Biochemist: A histidine on a proline-rich loop marks this site on the target, a bacterial SAM-dependent methyltransferase. The binder is a 63-residue minibinder.

The target sequence is: MRWTQLDLKVVVGAGPYNNNPGWIHTQEEELSLPDRSMWEKRFTPESISAILAEHVWEHLTFREGVEAANICYDFLKPSGYIRCAVPDGFFRDETYQAVVQVGGPGPKDHPAASHKIVHTYETISNMFKEAGFTVKLLEYFDENGAFLCEDWNGEDGVIFRSKKFDPRNQGEQIVFPSLIVDAIKPL

The starting design is: MKLNAKKLVRRWGLLLQEASEGVKDEKEYKRIKRRYKKLAKEEIKKKYPDEDMSEEIEETFPG

This is the structural model for those sequences.
Amino acid sequence: MRWTQLDLKVVVGAGPYNNNPGWIHTQEEELSLPDRSMWEKRFTPESISAILAEHVWEHLTFREGVEAANICYDFLKPSGYIRCAVPDGFFRDETYQAVVQVGGPGPKDHPAASHKIVHTYETISNMFKEAGFTVKLLEYFDENGAFLCEDWNGEDGVIFRSKKFDPRNQGEQIVFPSLIVDAIKPL
Amino acid sequence: MKLNAKKLVRRWGLLLQEASEGVKDEKEYKRIKRRYKKLAKEEIKKKYPDEDMSEEIEETFPG
């Protein structure tokens, strides 16, 4: 059955999160990023206003990430966007980097065990640009370890694991950041 | 006290936070926490058998 709402907004790989009222929260089993046939069964091309992915793209290689972005591009309206959050490879914290590394150090069923890449603002931007998006950086660390952010709006999609929304990040130090971007389909 | 043993306990704390992201059910969260607390104790005992990390483990995995 196709989703036919006028203002379609989709969360992919939601896991236990339900942070975006009015968005369709989906799991990988029903809507997998690199599986074009799943998207074709559920959506009309150019029908989706926004896609939100909180800690999903790090499970894809760079090439799989470009393929997933190409699929999303075809189903987004012009000016539609992907709000994407991943672990930040430029965050200078040894323990954080050890947890999020490719393959992860935890048990096989830990989310990080299937990580295939640790993105930086440069690599995630290049990935989405290769698929035809323009990229806006919402929260990121630069190559010198400095934190940079925009005053972005959670009404356009809440990323819980962020400086903006995560209580763990509201103290004197950011402890649990994400690299967060909007990838915007041109008009 | 070895700084490396503290880093390992903190690493298990972050692993718990990742594994429990978005979990709202208190019983489910406590089950995950107990599992990760046990895994942390086992790895500390294996890698740092002469270190008493019990205070750090209780701070990281309370209850």

How do they meet?

Structural biologist: All structures and binding outcomes here are computed, not measured. The binder's first helix makes most of the contact. Its Leu15 rests against that histidine, the target's His110, while its Lys7 and Arg10 pair with the target's Glu94 and Asp93. The binder's Trp12 and second-helix Tyr36 lie against the target's Pro107.

Biochemist: How would you rate Q17D: helpful, harmful or neutral?

Structural biologist: Helpful, by prediction. Gln17, on the first helix, hydrogen-bonds to the target's Arg168 and touches its Phe176. Aspartate keeps the ring contact and turns the hydrogen bond into a salt bridge, which plausibly explains the gain. This mutant becomes the best design so far.

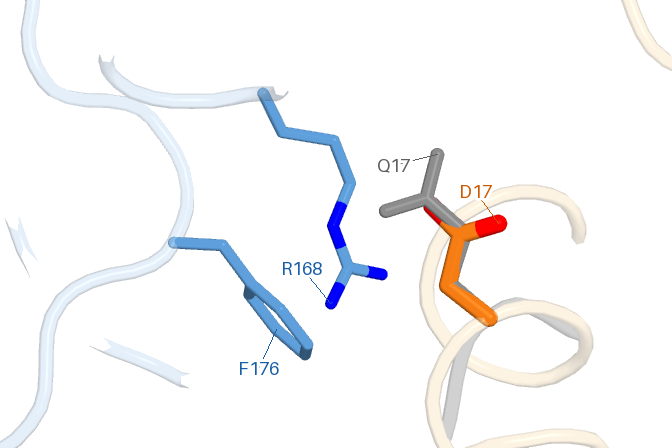
Q17D beside the target's Arg168 and Phe176, with the old side chain gray, the new one orange and target residues blue. In every panel, a dashed line is a polar contact in that particular model; the text counts only contacts that most of the models share.

Biochemist: Is a mutant with L15Y and Y36I going to bind worse?

Structural biologist: Yes, far worse in the prediction. Leu15 nestles among the target's Val99, Pro105, Gly106 and His110, with a backbone hydrogen bond to the histidine, and Tyr36 leans on the target's Pro107 and His110. The mutant has no reliable bound arrangement. Crowding at 15 or losing the ring at 36 could be responsible.

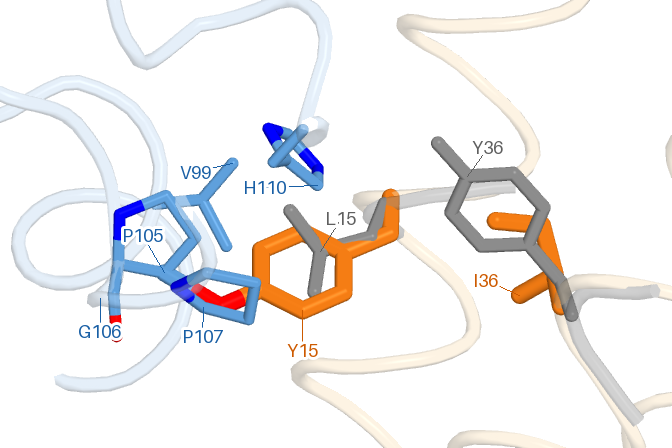
L15Y and Y36I with the target's Val99, Pro105, Gly106, Pro107 and His110.

Biochemist: What do you predict E18D with A19L does to target engagement?

Structural biologist: Probably much weaker engagement. On the first helix, Glu18 lies against the target's His110 and Pro111, which Ala19 only grazes. With both substitutions, the binder cannot be placed confidently. Aspartate may reach too little, or leucine may crowd the loop; their effects aren't separated.

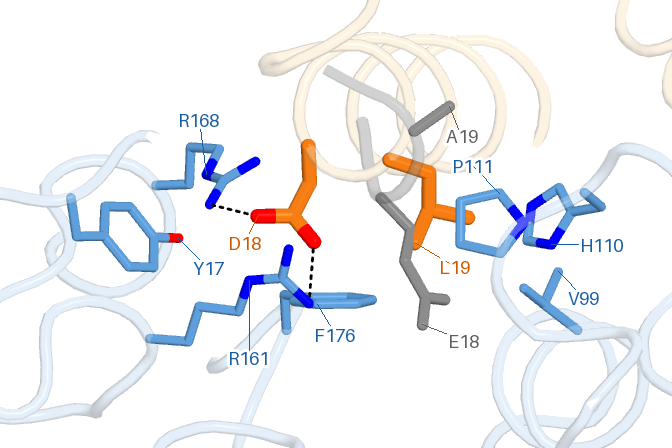
E18D and A19L amid target residues including His110, Pro111, Arg161 and Arg168.

Biochemist: Might L39Q be expected to bind more poorly?

Structural biologist: Yes, much poorer binding is expected. Leu39, on the second helix, only brushes the target's Pro107, yet glutamine leaves no convincing complex. So light a contact doesn't explain the loss; perhaps leucine also supports the binder's own packing.

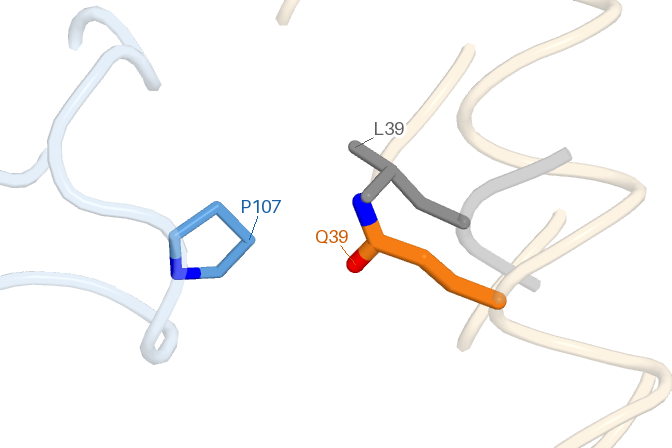
L39Q near the target's Pro107.

Biochemist: Is the L15F mutant a stronger binder?

Structural biologist: No, it's predicted to be far weaker. Leucine's fit against the target's Val99, Pro105, Gly106 and His110 gives way to an uncertain placement. Phenylalanine is also hydrophobic, so I infer that size and shape matter here.

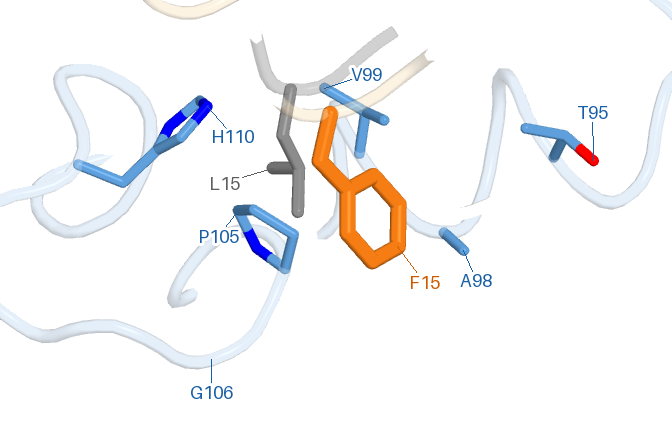
L15F among target residues including Val99, Pro105, Gly106 and His110.

Biochemist: True or false: with R10I, the binder no longer binds as well as the best design so far.

Structural biologist: True, modelled binding is far poorer. Arg10, on the first helix, forms a salt bridge with the target's Asp93 and both hydrogen-bonds to and rests on its Thr95. Isoleucine can supply neither polar interaction, which may be why no dependable complex emerges.

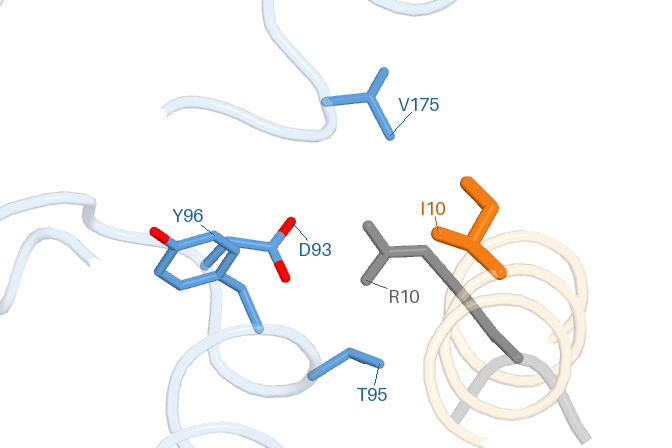
R10I with the target's Asp93, Thr95, Tyr96 and Val175.

Biochemist: Does R11M help, hurt or make no difference?

Structural biologist: It's predicted to help. Arg11, on the first helix, lies across the target's Thr95 and Pro105 without a salt bridge. Methionine keeps those contacts and adds the target's Ala98, suggesting that this patch prefers a flexible, uncharged chain. Elsewhere, the binder's Leu3 and Leu39 settle against the target's Glu94 and Pro107, respectively, while Leu15 leaves the target's Gly106 and Asp17 loses its salt bridge. The best design so far now carries Q17D and R11M.

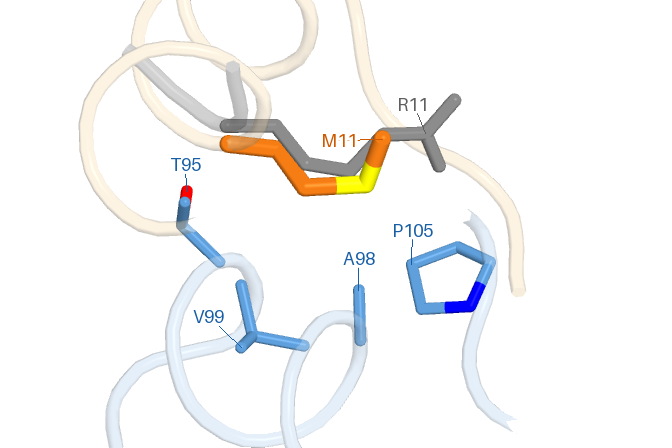
R11M with the target's Thr95, Ala98, Val99 and Pro105.

Biochemist: Will L15I together with E21N bind worse?

Structural biologist: Yes, worse, as computed. Ile15 holds the target's Pro105 and His110 but loses its Val99. Glu21, in the loop after the first helix, contacts the target's Tyr17 and Phe160 and pairs with its Arg168; Asn21 retains only the packing and hydrogen bond with Tyr17. The binder's Met11, Glu18 and Leu39 also lose proline contacts, although Asp17 regains its salt bridge. Either substitution could be loosening the fit.

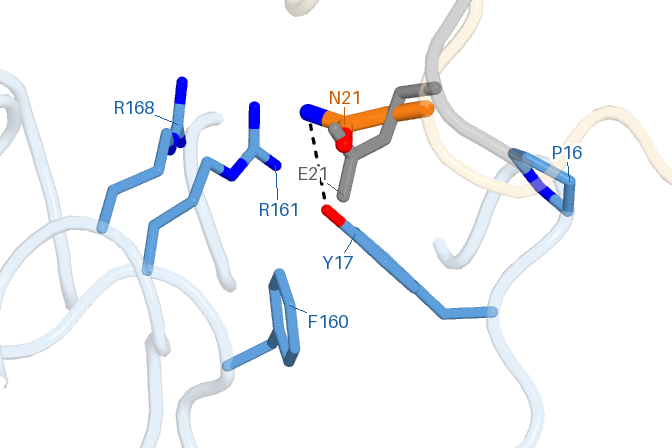
E21N with the target's Pro16, Tyr17, Phe160, Arg161 and Arg168.

Biochemist: Predict the consequence of L3H for engagement.

Structural biologist: Engagement is expected to weaken. Leu3, in the binder's opening loop, rests against the target's Glu94, whereas histidine finds no lasting partner. Met11 also loses the target's Ala98. Asp17's salt bridge returns, apparently without compensating.

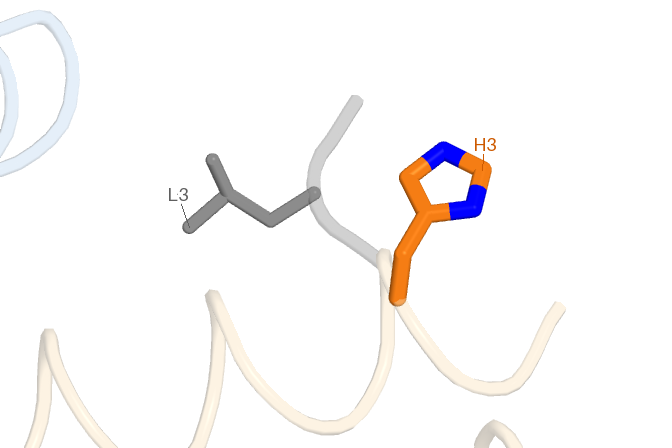
L3H, with the old binder laid onto the new pose and no target residue close enough to draw.

Biochemist: Might L3R be expected to bind more poorly?

Structural biologist: Yes, poorer binding is expected. Arginine gives up leucine's contact with the target's Glu94 and forms no steady salt bridge, despite the opposite charges. Met11 again loses the target's Ala98, so Leu3 may help seat this end of the helix.

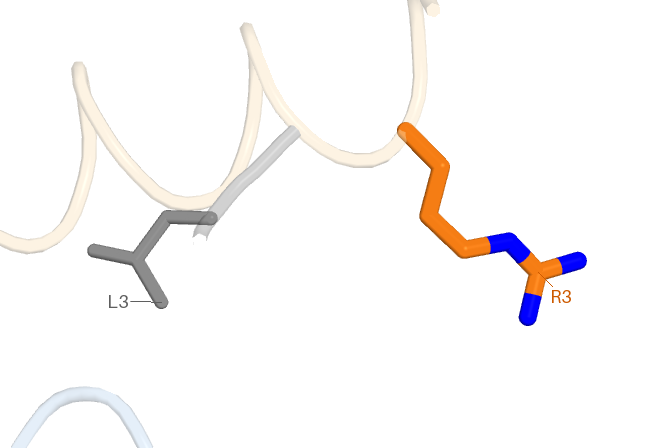
L3R, with the old binder laid onto the new pose and no target residue near enough to show.

Biochemist: Does L14Q make a stronger binder?

Structural biologist: No, a far weaker one by prediction. Leu14, midway along the first helix, presses against the target's Thr95, Val99 and Phe176. Glutamine merely skims the target's Thr95, Tyr96, Val99 and Val175. A polar amide probably suits this largely nonpolar surface poorly.

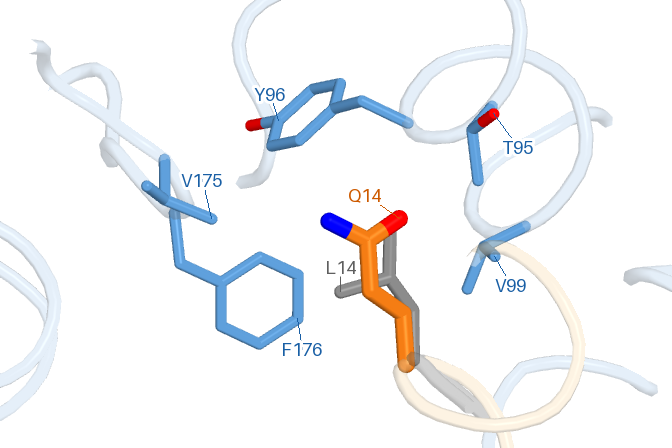
L14Q with the target's Thr95, Tyr96, Val99, Val175 and Phe176.

Biochemist: True or false: M11H binds less well than the best design so far.

Structural biologist: True, and the predicted loss is large. Methionine spans the target's Thr95, Ala98 and Pro105; with histidine, the binder's position becomes uncertain. Arginine and methionine both offer long, flexible chains, which a short, polar ring presumably cannot mimic.

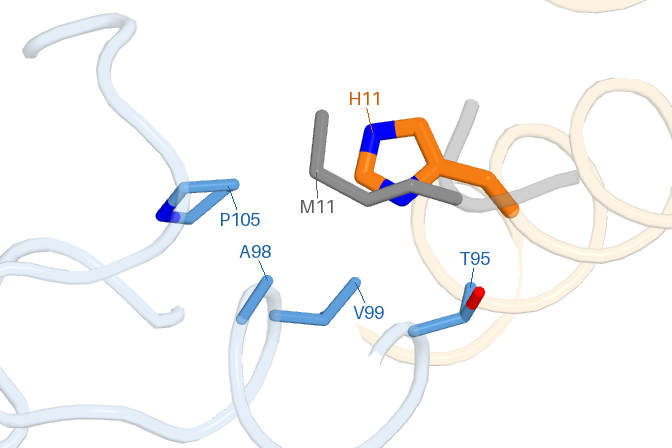
M11H with the target's Thr95, Ala98, Val99 and Pro105.

Biochemist: Rate L15G with E21V: helps, hurts or neutral?

Structural biologist: It hurts predicted binding badly, leaving no trustworthy complex. Glycine removes the side chain that meets the target's Val99, Pro105 and His110, and may destabilize the helix. Valine cannot reproduce Glu21's hydrogen bond to the target's Tyr17 or salt bridge to its Arg168. The blame can't be divided.

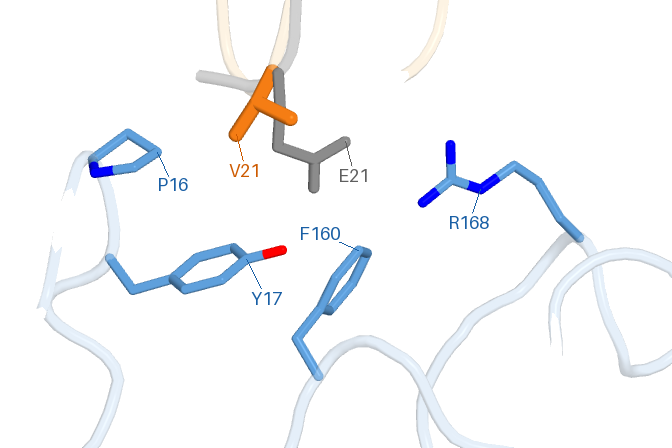
E21V, with the mutant laid onto the earlier design's pose, beside the target's Pro16, Tyr17, Phe160 and Arg168.

Biochemist: Is L39F going to bind the target worse?

Structural biologist: Yes, far worse in the model. Leu39 sits against the target's Pro107, but phenylalanine makes no stable target contact, and the binder's Glu18 loses the target's Pro111. The ring may be too bulky for leucine's place.

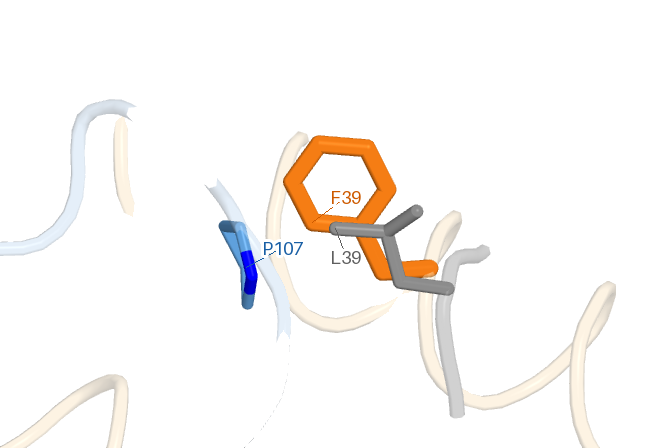
L39F near the target's Pro107.

Biochemist: What consequence do you predict for A19Q?

Structural biologist: Probably much weaker engagement. Ala19 hardly reaches the target's His110, and with glutamine no clear binding position emerges. Lost contact explains little. Together with the earlier mutant containing A19L, this suggests limited room.

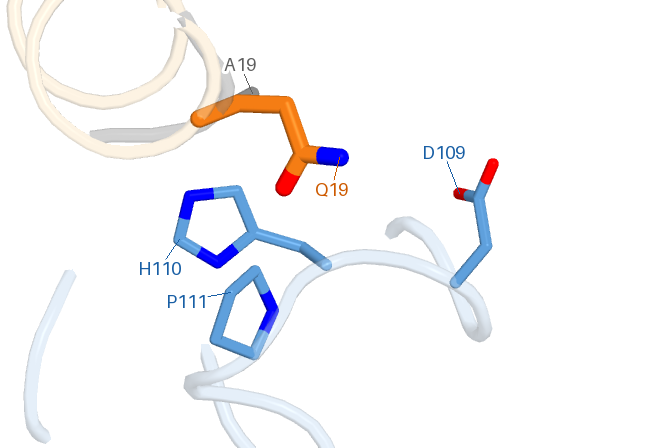
A19Q with the target's Asp109, His110 and Pro111.

Biochemist: Should we expect poorer binding from L39V?

Structural biologist: Yes, though the predicted loss is smaller than with phenylalanine. The shorter valine loses steady contact with the target's Pro107, and the binder's Glu18 shifts from the target's Pro111 to its Phe176. Given glutamine, phenylalanine and valine, this position seems to need both leucine's shape and its nonpolar character.

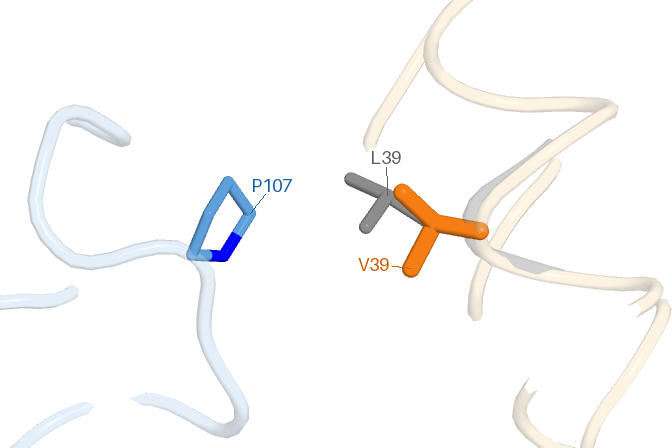
L39V near the target's Pro107.

Biochemist: Is the L14E mutant a stronger binder?

Structural biologist: No, it's computed to be far weaker. Leucine covers the target's Thr95, Val99 and Phe176, whereas glutamate yields no credible placement. Burying a charge there is likely costly, consistent with the result for glutamine.

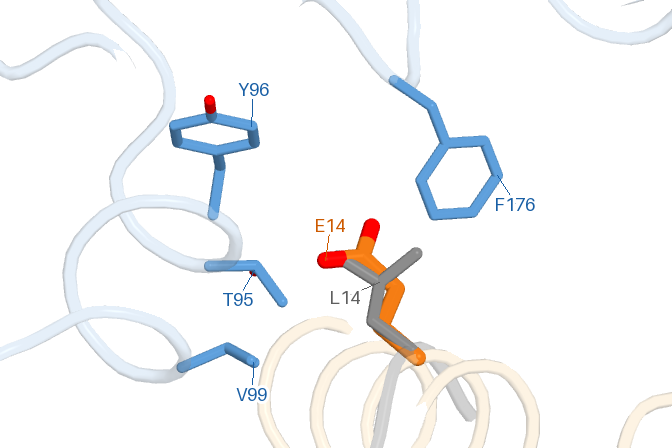
L14E with the target's Thr95, Tyr96, Val99 and Phe176.

Biochemist: True or false: with L14M and E21Y, the binder falls short of the best design so far.

Structural biologist: False; it's predicted to bind better, and both substitutions are kept. Met14 stays nonpolar, retaining the target's Thr95 and Val99 while trading its Phe176 for Tyr96. Tyr21 gives up glutamate's hydrogen bond to the target's Tyr17 and salt bridge to its Arg168. It lies against the target's Tyr17, Phe160 and Arg161 and hydrogen-bonds to its Asn19 and Glu54.

Meanwhile, the binder's Asp17 and Glu18 both pair with Arg168, and Glu18 moves from the target's His110 and Pro111 to its Phe176. Tyrosine's combination of ring and hydroxyl plausibly suits this mixed surface, but neither substitution can be credited alone.

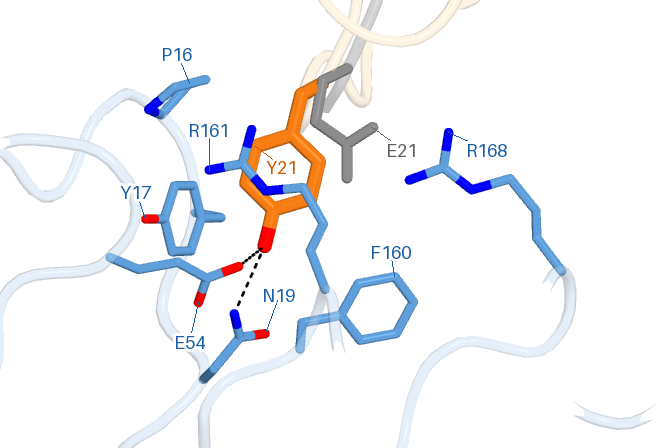
E21Y among target residues including Tyr17, Asn19, Glu54, Phe160 and Arg161.

Biochemist: Which design is best overall?

Structural biologist: That one, carrying R11M, L14M, Q17D and E21Y. It is predicted to bind far better than the start, with a confidently modelled interface.

Its sequence is: MKLNAKKLVRMWGMLLDEASYGVKDEKEYKRIKRRYKKLAKEEIKKKYPDEDMSEEIEETFPG

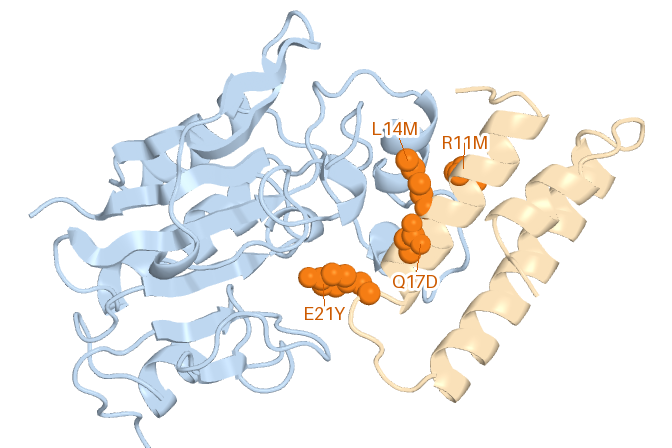
The whole final complex, with the target pale blue, the binder pale orange and side chains that differ from the start as orange spheres.

Biochemist: So what does this target want from a binder?

Structural biologist: The predictions favor a helix with a nonpolar center: methionine at 11, leucine or methionine at 14 and leucine at 15, covering the target's Thr95, Val99, Pro105 and His110. Complementary charges flank it, with the binder's Lys7 and Arg10 facing the target's Glu94 and Asp93, and acids at 17 and 18 facing its Arg168.

At the edges, they favor leucine at binder position 3 and, alongside Met14, tyrosine at 21. The binder's Trp12, Arg35, Tyr36 and Leu39 surround the target's Pro107, although Trp12 and Arg35, like Lys7, are untested.

They argue against polar side chains at 14, rings at 15, histidine at 11, isoleucine at 10 and added bulk at 19, and against changing leucine's size or polarity at 39. Even a residue that scarcely meets the target can matter greatly to predicted binding.